The target was 3-dehydroquinate dehydratase from Alphaproteobacteria.

Target sequence: MKIGVVSAPERGETDRLLSKTAQALETAGVRTSGIVKVLEHVSEFENGCDMKVRVLPAGPVIKITQSLGQGSGACRLDPGAIAESVAQVENGALHEAQIFILNKFGPEEVAGRGFRNVIGEALELGIPVLVGVGPASRAEFDTFAGGFAETLPAEADAIRDWCLNTVQENAER

Starting minibinder sequence: SAEEIRKTARRLARHPGRRRTAELALRGETREGFAEAYAQFVVDVEATRNDGSISEAFRALISRFGRLTRELIQ

Structure prediction before any mutation:
């Protein structure tokens, strides 16, 4: 069982690192499952609350935020879109994946929803997990992981190499 | 496979209540040896059924060990 956790200090950096890692692994021929954030340049005139995730490996792009249309700038998660993302991963080829990637163990997972159960399923299948965690969710993630998680450097090459080594070690069964 | 059982058993040993099961599995080379590990595993699972201190990641490990070992000894 292998769990790698990434928690970069800069806003948005964890998402960027995990999205780039997923792309690098797919280019190397690794079979992936999970979700990553879609990286795109957002104009200043978009409220920045237009986050999208890509279901791995080649699944749909799903918008997971909603704007309340009140000009408040409030950015809210869309629970229905998160549930759809979970369903897409659960209905996909998780059992064929060589690694499971979750861009964020966040408020939904802290609440016992979102991808929390899917991480457990991946671990039951013996699939390595790469997960991003923000400071607000770290304590609950540590409770979930029970000391089995390895904190990775917030550096693209280190994360990629950990993933490749972990996938290779798992395949040598 | 036996190697996957041993791999899983190394992680299982991190919990004090699972050390005997893990030791039996790590030394297992025959179907009968793994059957002994499984018998101890069943005892351990029952003894810790309501232990709320066991993490979700560890529960996934427990489930994996049980599946792999049961399949090998059947």
């Amino acid at each position: 069982m292998k769990i790698g956790v990434v928690s970069a200090p800069e806003r948005g950096e964890t998402d960027r690192l995990l999205s780039k890692t997923a792309q690098a692994l797919e280019t190397a021929g690794v079979r992936t499952s999970g979700i990553v954030k879609v990286l795109e340049h957002v104009s200043e005139f978009e409220n920045g609350c237009d986050m999208k995730v890509r279901v791995l490996p080649a699944g749909p792009v799903i918008k997971i935020t909603q704007s309340l249309g009140q000009g408040s700038g409030a950015c809210r998660l869309d629970p229905g879109a998160i549930a759809e993302s979970v369903a897409q991963v659960e209905n996909g080829a998780l059992h064929e994946a060589q690694i499971f990637i979750l861009n964020k163990f966040g408020p939904e997972e802290v609440a016992g929803r979102g991808f929390r159960n899917v991480i457990g399923e991946a671990l039951e299948l013996g699939i390595p997990v790469l997960v991003g965690v923000g400071p607000a969710s770290r304590a609950e993630f540590d409770t979930f992981a029970g000391g089995f998680a390895e904190t990775l450097p917030a550096e693209a090459d280190a994360i990629r190499d950990w993933c490749l080594n972990t996938v290779q070690e798992n395949a040598e069964r | 496979s036996a190697e996957e059982i041993r791999k899983t058993a190394r992680r299982l040993a991190r919990h004090p209540g699972r050390r005997r099961t893990a030791e039996l599995a790590l030394r297992g080379e025959t179907r009968e040896g793994f059957a002994e590990a499984y018998a101890q595993f069943v005892v351990d699972v029952e003894a810790t059924r309501n232990d709320g201190s066991i993490s979700e990641a560890f529960r996934a490990l427990i489930s994996r060990f049980g599946r792999l070992t049961r399949e090998l000894i059947q």

Nothing here was measured: the structures and the effects on binding were all computed predictions.

The first trial made the substitution R11L in the binder's first helix, where the arginine sat near another positive charge, target K2. In the prediction, R11L appeared to boost binding greatly, and the variant became the current lead. The leucine nestled against target M1 and F148. It probably helped by replacing an electrostatic repulsion with an uncharged side chain that could cover these hydrophobic residues.

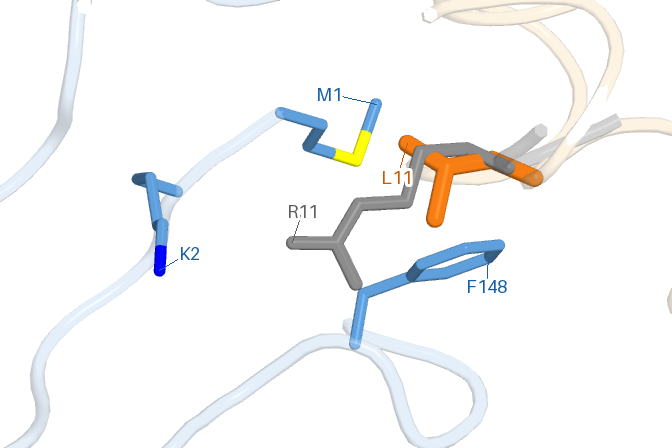
R11L is shown with the old side chain in gray, the new one in orange, and target M1, K2 and F148 in blue. Here and below, any dashes link polar atoms that lie close in one sampled model; a bond that most other predictions lack is treated as absent in the text.

Next came R64K in the binder's fourth helix. The arginine hydrogen bonded to the backbone of target E124 and L125 and lay against those residues and G126. The variant's predicted affinity was far lower than the current lead's. Lysine still touched target E124 and G126, but it lost the hydrogen bonds and sat near the like charge of target R173. Positive charge alone seemed insufficient: arginine's broad guanidinium group can reach neighboring backbone carbonyls in a way that lysine's amine cannot easily copy.

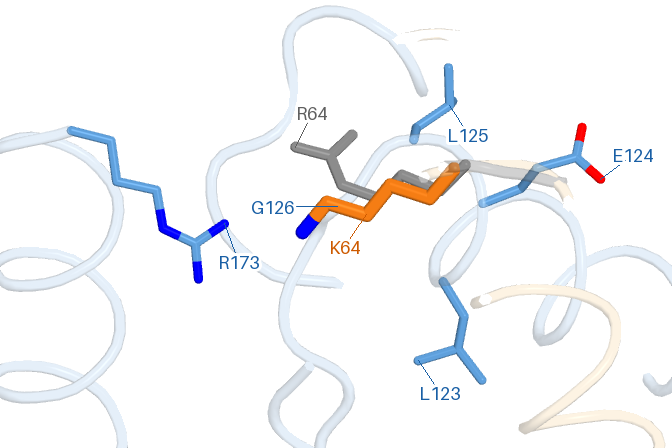
R64K is shown beside target E124, L125, G126 and R173.

S63H changed the adjacent binder serine, which rested against target E124. Computed binding stayed about where it was, and the substitution was not kept. Histidine preserved the contact and added a hydrogen bond to that glutamate. Such a bond may gain little when both partners could otherwise bond to water.

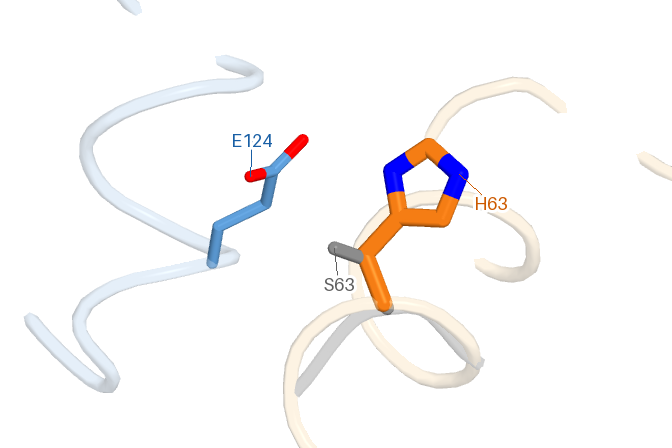
S63H is shown with target E124.

R14M+R64H replaced two binder arginines: R14, which leaned on target F148 from the first helix, and R64, which bonded to the backbone of target E124 and L125. The predicted verdict was reduced binding. Methionine maintained the contact with target F148, while histidine kept the bond to E124 but no longer reached L125. That shorter reach was a plausible cause, although the two substitutions could not be judged separately.

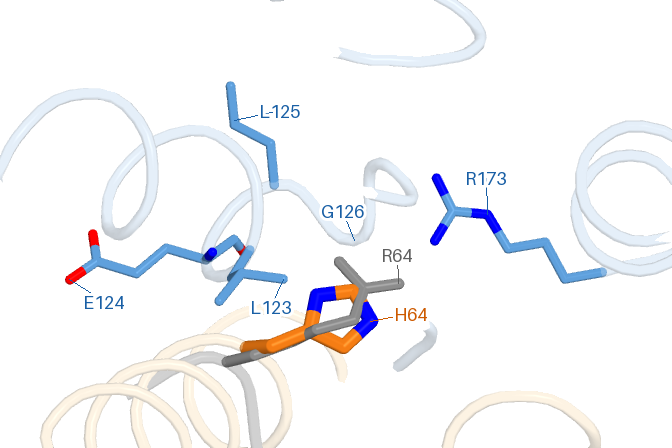
R64H is shown near target E124, L125 and G126.

R14W put tryptophan in place of the binder arginine lying against target F148. With it, the binder was predicted to grip the target far less well. The tryptophan touched target G147 as well as F148, but binder L61 lost its contact with target M1. The bulky ring may have disturbed the packing nearby.

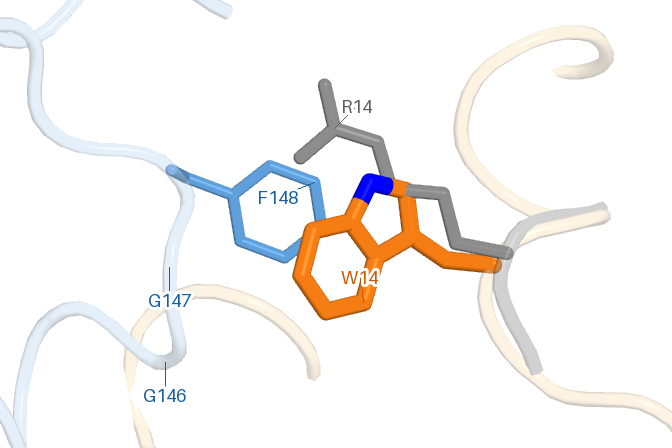
R14W is shown alongside target G146, G147 and F148.

K7E+S63R altered both contacting helices. Binder K7 lay against target R173 despite their shared positive charge, and binder S63 touched target E124. According to the model, the pair improved binding, and it joined R11L in the current lead. E7 formed a salt bridge with target R173, and R63 formed one with target E124. Binder E56 and A60 also settled against target R116 and G120, respectively. Better charge matching was the likely reason, though neither substitution could be credited individually.

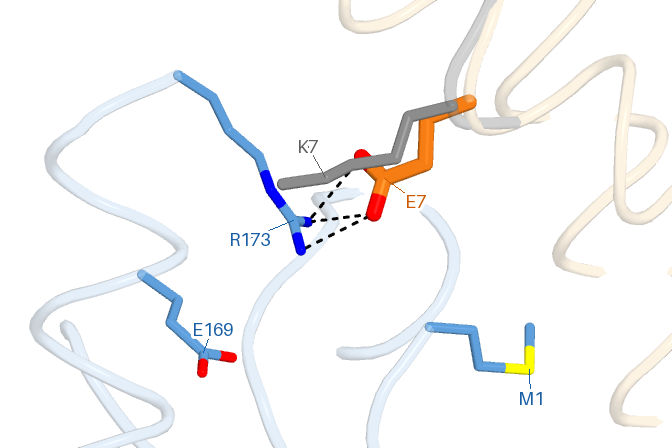
K7E is shown with target M1, E169 and R173.

In T8L+E56D, the first helix threonine had no lasting contact with the target, while the fourth helix glutamate lay against target R116 and F144 and formed a salt bridge with R116. This variant's modelled affinity was lower than the current lead's. L8 made no lasting contact either. D56 retained the salt bridge and gained a backbone hydrogen bond with target F144, but no longer nestled against R116, and binder R63 lost its salt bridge. The shorter acid may have shifted the helix, although an indirect effect of T8L remained possible.

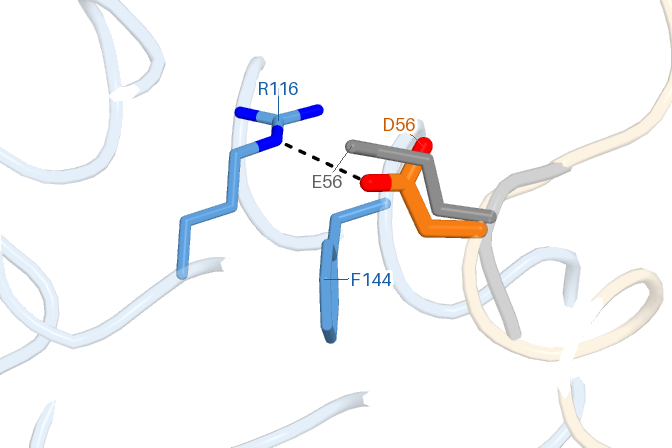
E56D is shown with target R116 and F144.

E56F+A60K replaced the same glutamate, the partner of target R116, along with a fourth helix alanine that fitted against target G120 and L123. Predicted binding went down sharply. F56 touched target R116, G120 and F144 but could form no salt bridge, whereas K60 kept the alanine's contacts and paired with target E124. Losing the original charge pair, crowding the alanine's space, or both could have outweighed the added contacts.

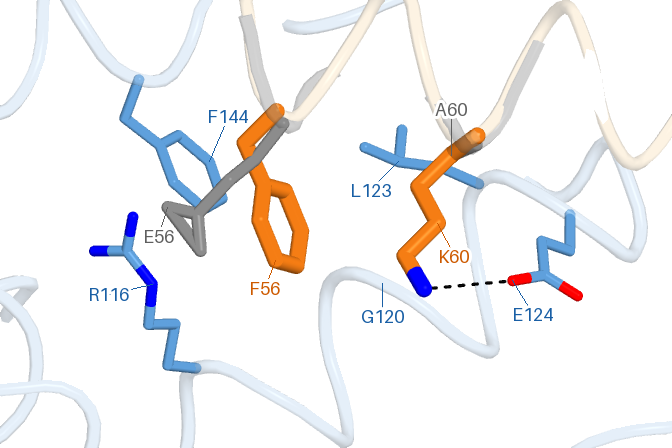
E56F+A60K is shown among target R116, G120, L123, E124 and F144.

L11Q placed a polar side chain where the binder's leucine covered target M1 and F148. The computed verdict was essentially unchanged binding, so leucine stayed. Glutamine touched the same residues and hydrogen bonded to the backbone of target M1. This suggested that the earlier gain at position 11 owed more to removing the positive charge and fitting the site than to hydrophobicity itself.

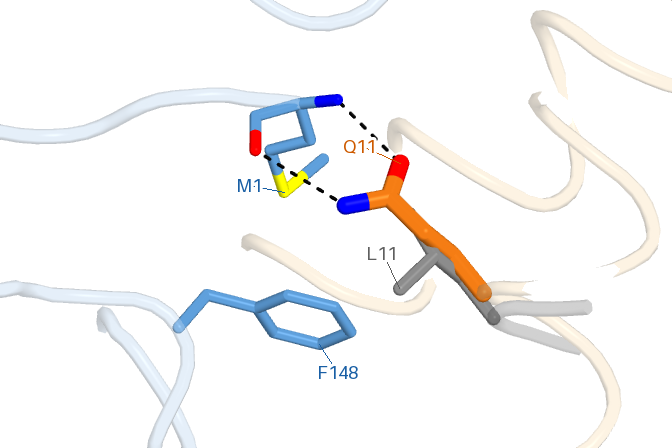
L11Q is shown beside target M1 and F148.

R67E reversed the charge of a fourth helix arginine that hydrogen bonded to the backbone of target E124. With this substitution, the binder was expected to hold the target less tightly. The bond disappeared, and the new glutamate sat close to the negative side chain of target E124, probably turning an attraction into a repulsion.

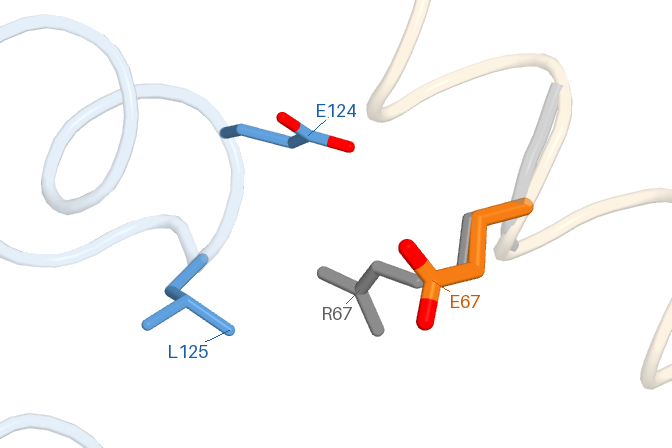
R67E is shown near target E124 and L125.

E56R was another charge reversal, at the binder glutamate that paired with target R116 and touched F144. In the calculation, it appeared to compromise binding. The arginine abandoned target R116, lay against G120 and F144, and formed a salt bridge with E124. That new pairing apparently did not make up for the old one, perhaps because binder R63 already engaged the same glutamate.

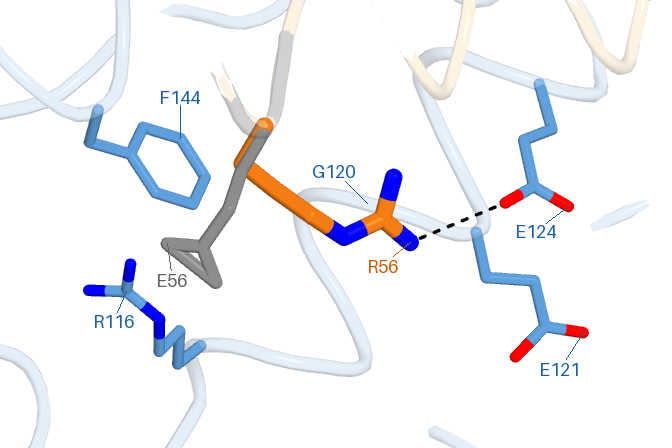
E56R is shown with target R116, G120, E124 and F144.

A60N changed only the binder alanine facing target G120 and L123. The variant's predicted affinity fell far below that of the current lead. Asparagine touched target G120 and E124 but not L123, and binder E56 no longer rested against target R116. A glycine lets a neighboring helix approach closely, so a larger, polar side chain opposite it probably spoiled a snug fit.

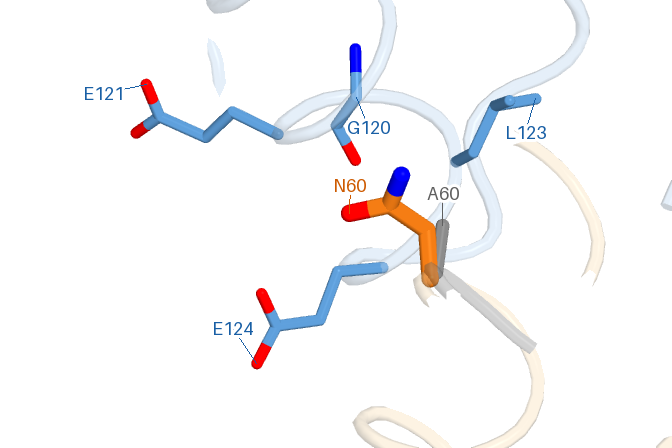
A60N is shown alongside target G120, E121, L123 and E124.

R18F lay in a binder loop, where the arginine had no persistent contact with the target. Computed binding went up, and R18F was carried forward in the current lead. The phenylalanine had no persistent contact either, so the interface contacts did not explain the gain. An effect on the binder's own shape or overall charge was only a possibility.

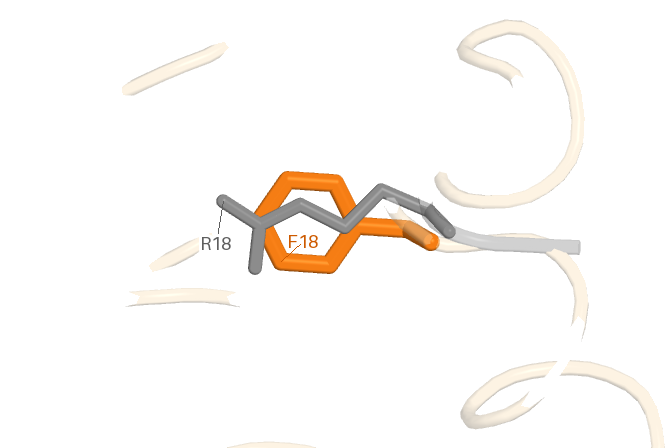
R18F is shown with no target residue close enough to be drawn.

E7A+S55L replaced the binder glutamate paired with target R173 and a loop serine that only grazed target T143 through G146. The model's verdict was greatly reduced binding. Leucine settled against target T143 and G146, but alanine lost the salt bridge and scarcely reached R173. Binder E56 also came near the like charge of target E140. The lost charge pair was a reasonable suspect, though the larger loop residue could have contributed.

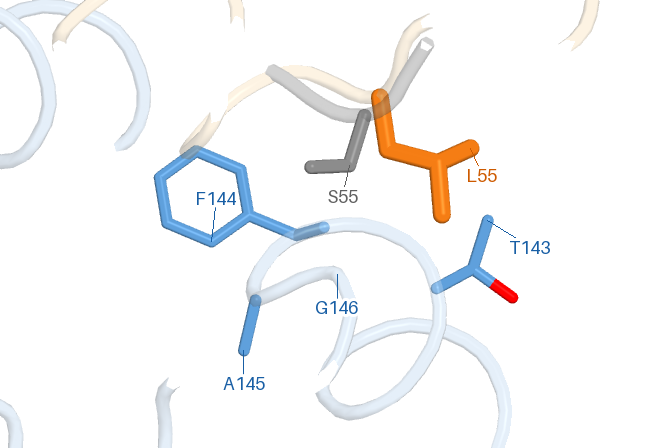
S55L is shown beside target T143, F144, A145 and G146.

L11H+R64K changed the binder leucine covering target M1 and F148 and the arginine bonded to the backbone of target E124 and L125. With both, the binder's predicted grip was far weaker. Histidine touched target F148 but not M1, and lysine again failed to make the backbone bonds. R64K had been very costly alone and could have accounted for the result, leaving the effect of L11H uncertain.

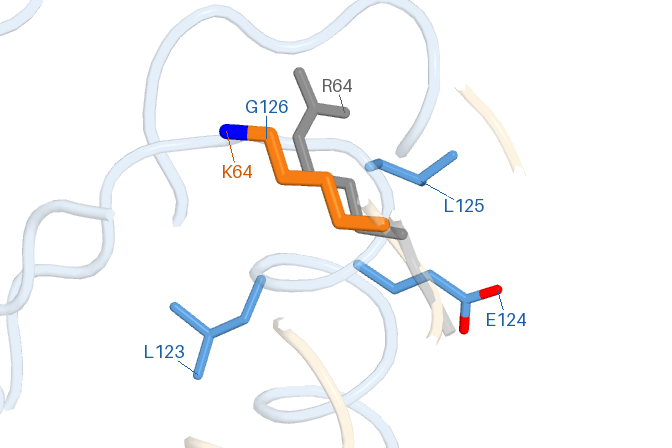
R64K is shown with target L123, E124, L125 and G126.

R14F+R63N replaced the binder arginines that leaned on target F148 and formed a salt bridge with target E124, respectively. By the prediction, the pair appeared to weaken binding. Phenylalanine kept the contact with target F148, while asparagine offered E124 a hydrogen bond in place of the salt bridge. A neutral partner may have suited that acid less well, but the change at position 14 could also have been responsible.

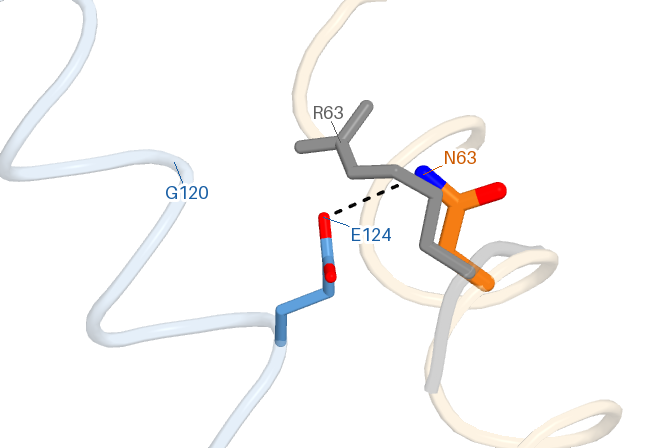
R63N is shown near target G120 and E124.

F58Y added a hydroxyl to the fourth helix phenylalanine that rested on target F148. The variant's computed affinity was similar to the current lead's, and it was not adopted. Tyrosine made the same contact, suggesting that the shared ring did the work and the hydroxyl was merely tolerated.

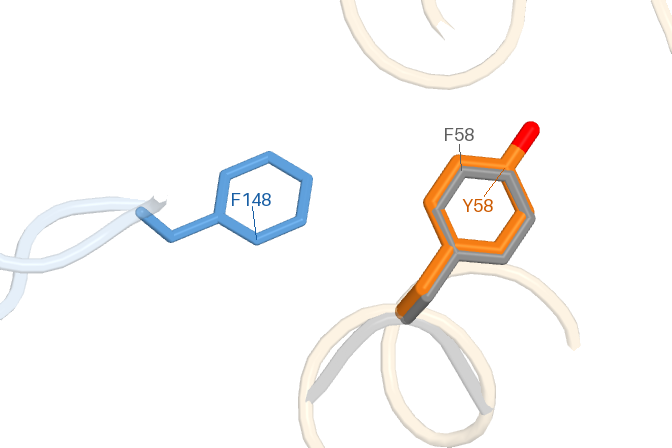
F58Y is shown with target F148.

R64P put proline in place of the binder arginine that bonded to the backbone of target E124 and L125 and touched G126. Modelled binding dropped steeply. Proline retained only a contact with target E124. It cannot donate hydrogen bonds, and its ring may also have distorted the binder's fourth helix.

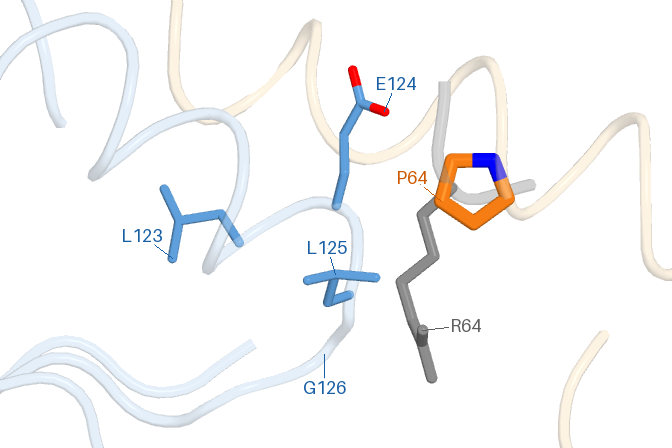
R64P is shown beside target L123, E124, L125 and G126.

The best design overall carried K7E+R11L+R18F+S63R. It was predicted to bind far better than the starting design, and its interface was modelled with confidence.

Final sequence: SAEEIRETARLLARHPGFRRTAELALRGETREGFAEAYAQFVVDVEATRNDGSISEAFRALIRRFGRLTRELIQ

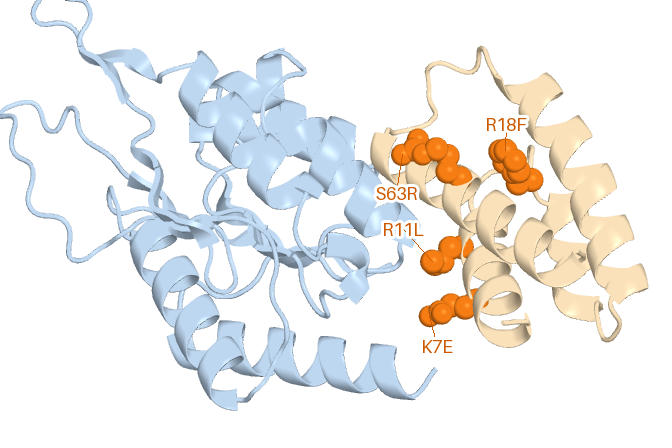
The whole final complex is shown with the target in pale blue, the binder in pale orange, and the side chains changed by K7E+R11L+R18F+S63R as orange spheres.

Taken together, the predictions favored a binder whose fourth helix carried most of the interface. The clearest preferences were for arginine at position 64, bonding to the backbone of target E124 and L125, and a small alanine at 60, fitting against target G120 and L123. Glutamate at 56 was the preferred partner for target R116, and arginines at 63 and 67 suited target E124. Either phenylalanine or tyrosine served at 58 against target F148. Binder A57 bonded through its backbone to target F144, and binder L61 touched target M1, though neither was varied.

On the binder's first helix, the predictions favored an uncharged leucine or glutamine at 11, spanning target M1 and F148. They also leaned toward glutamate at 7, opposite target R173, although that position was changed only in pairs, and toward keeping arginine at 14. Phenylalanine at loop position 18 helped for no evident reason. They argued against placing like charges near target K2, R116, E124 or R173, putting tryptophan at 14, enlarging the side chain at 60, or replacing R64, even with lysine.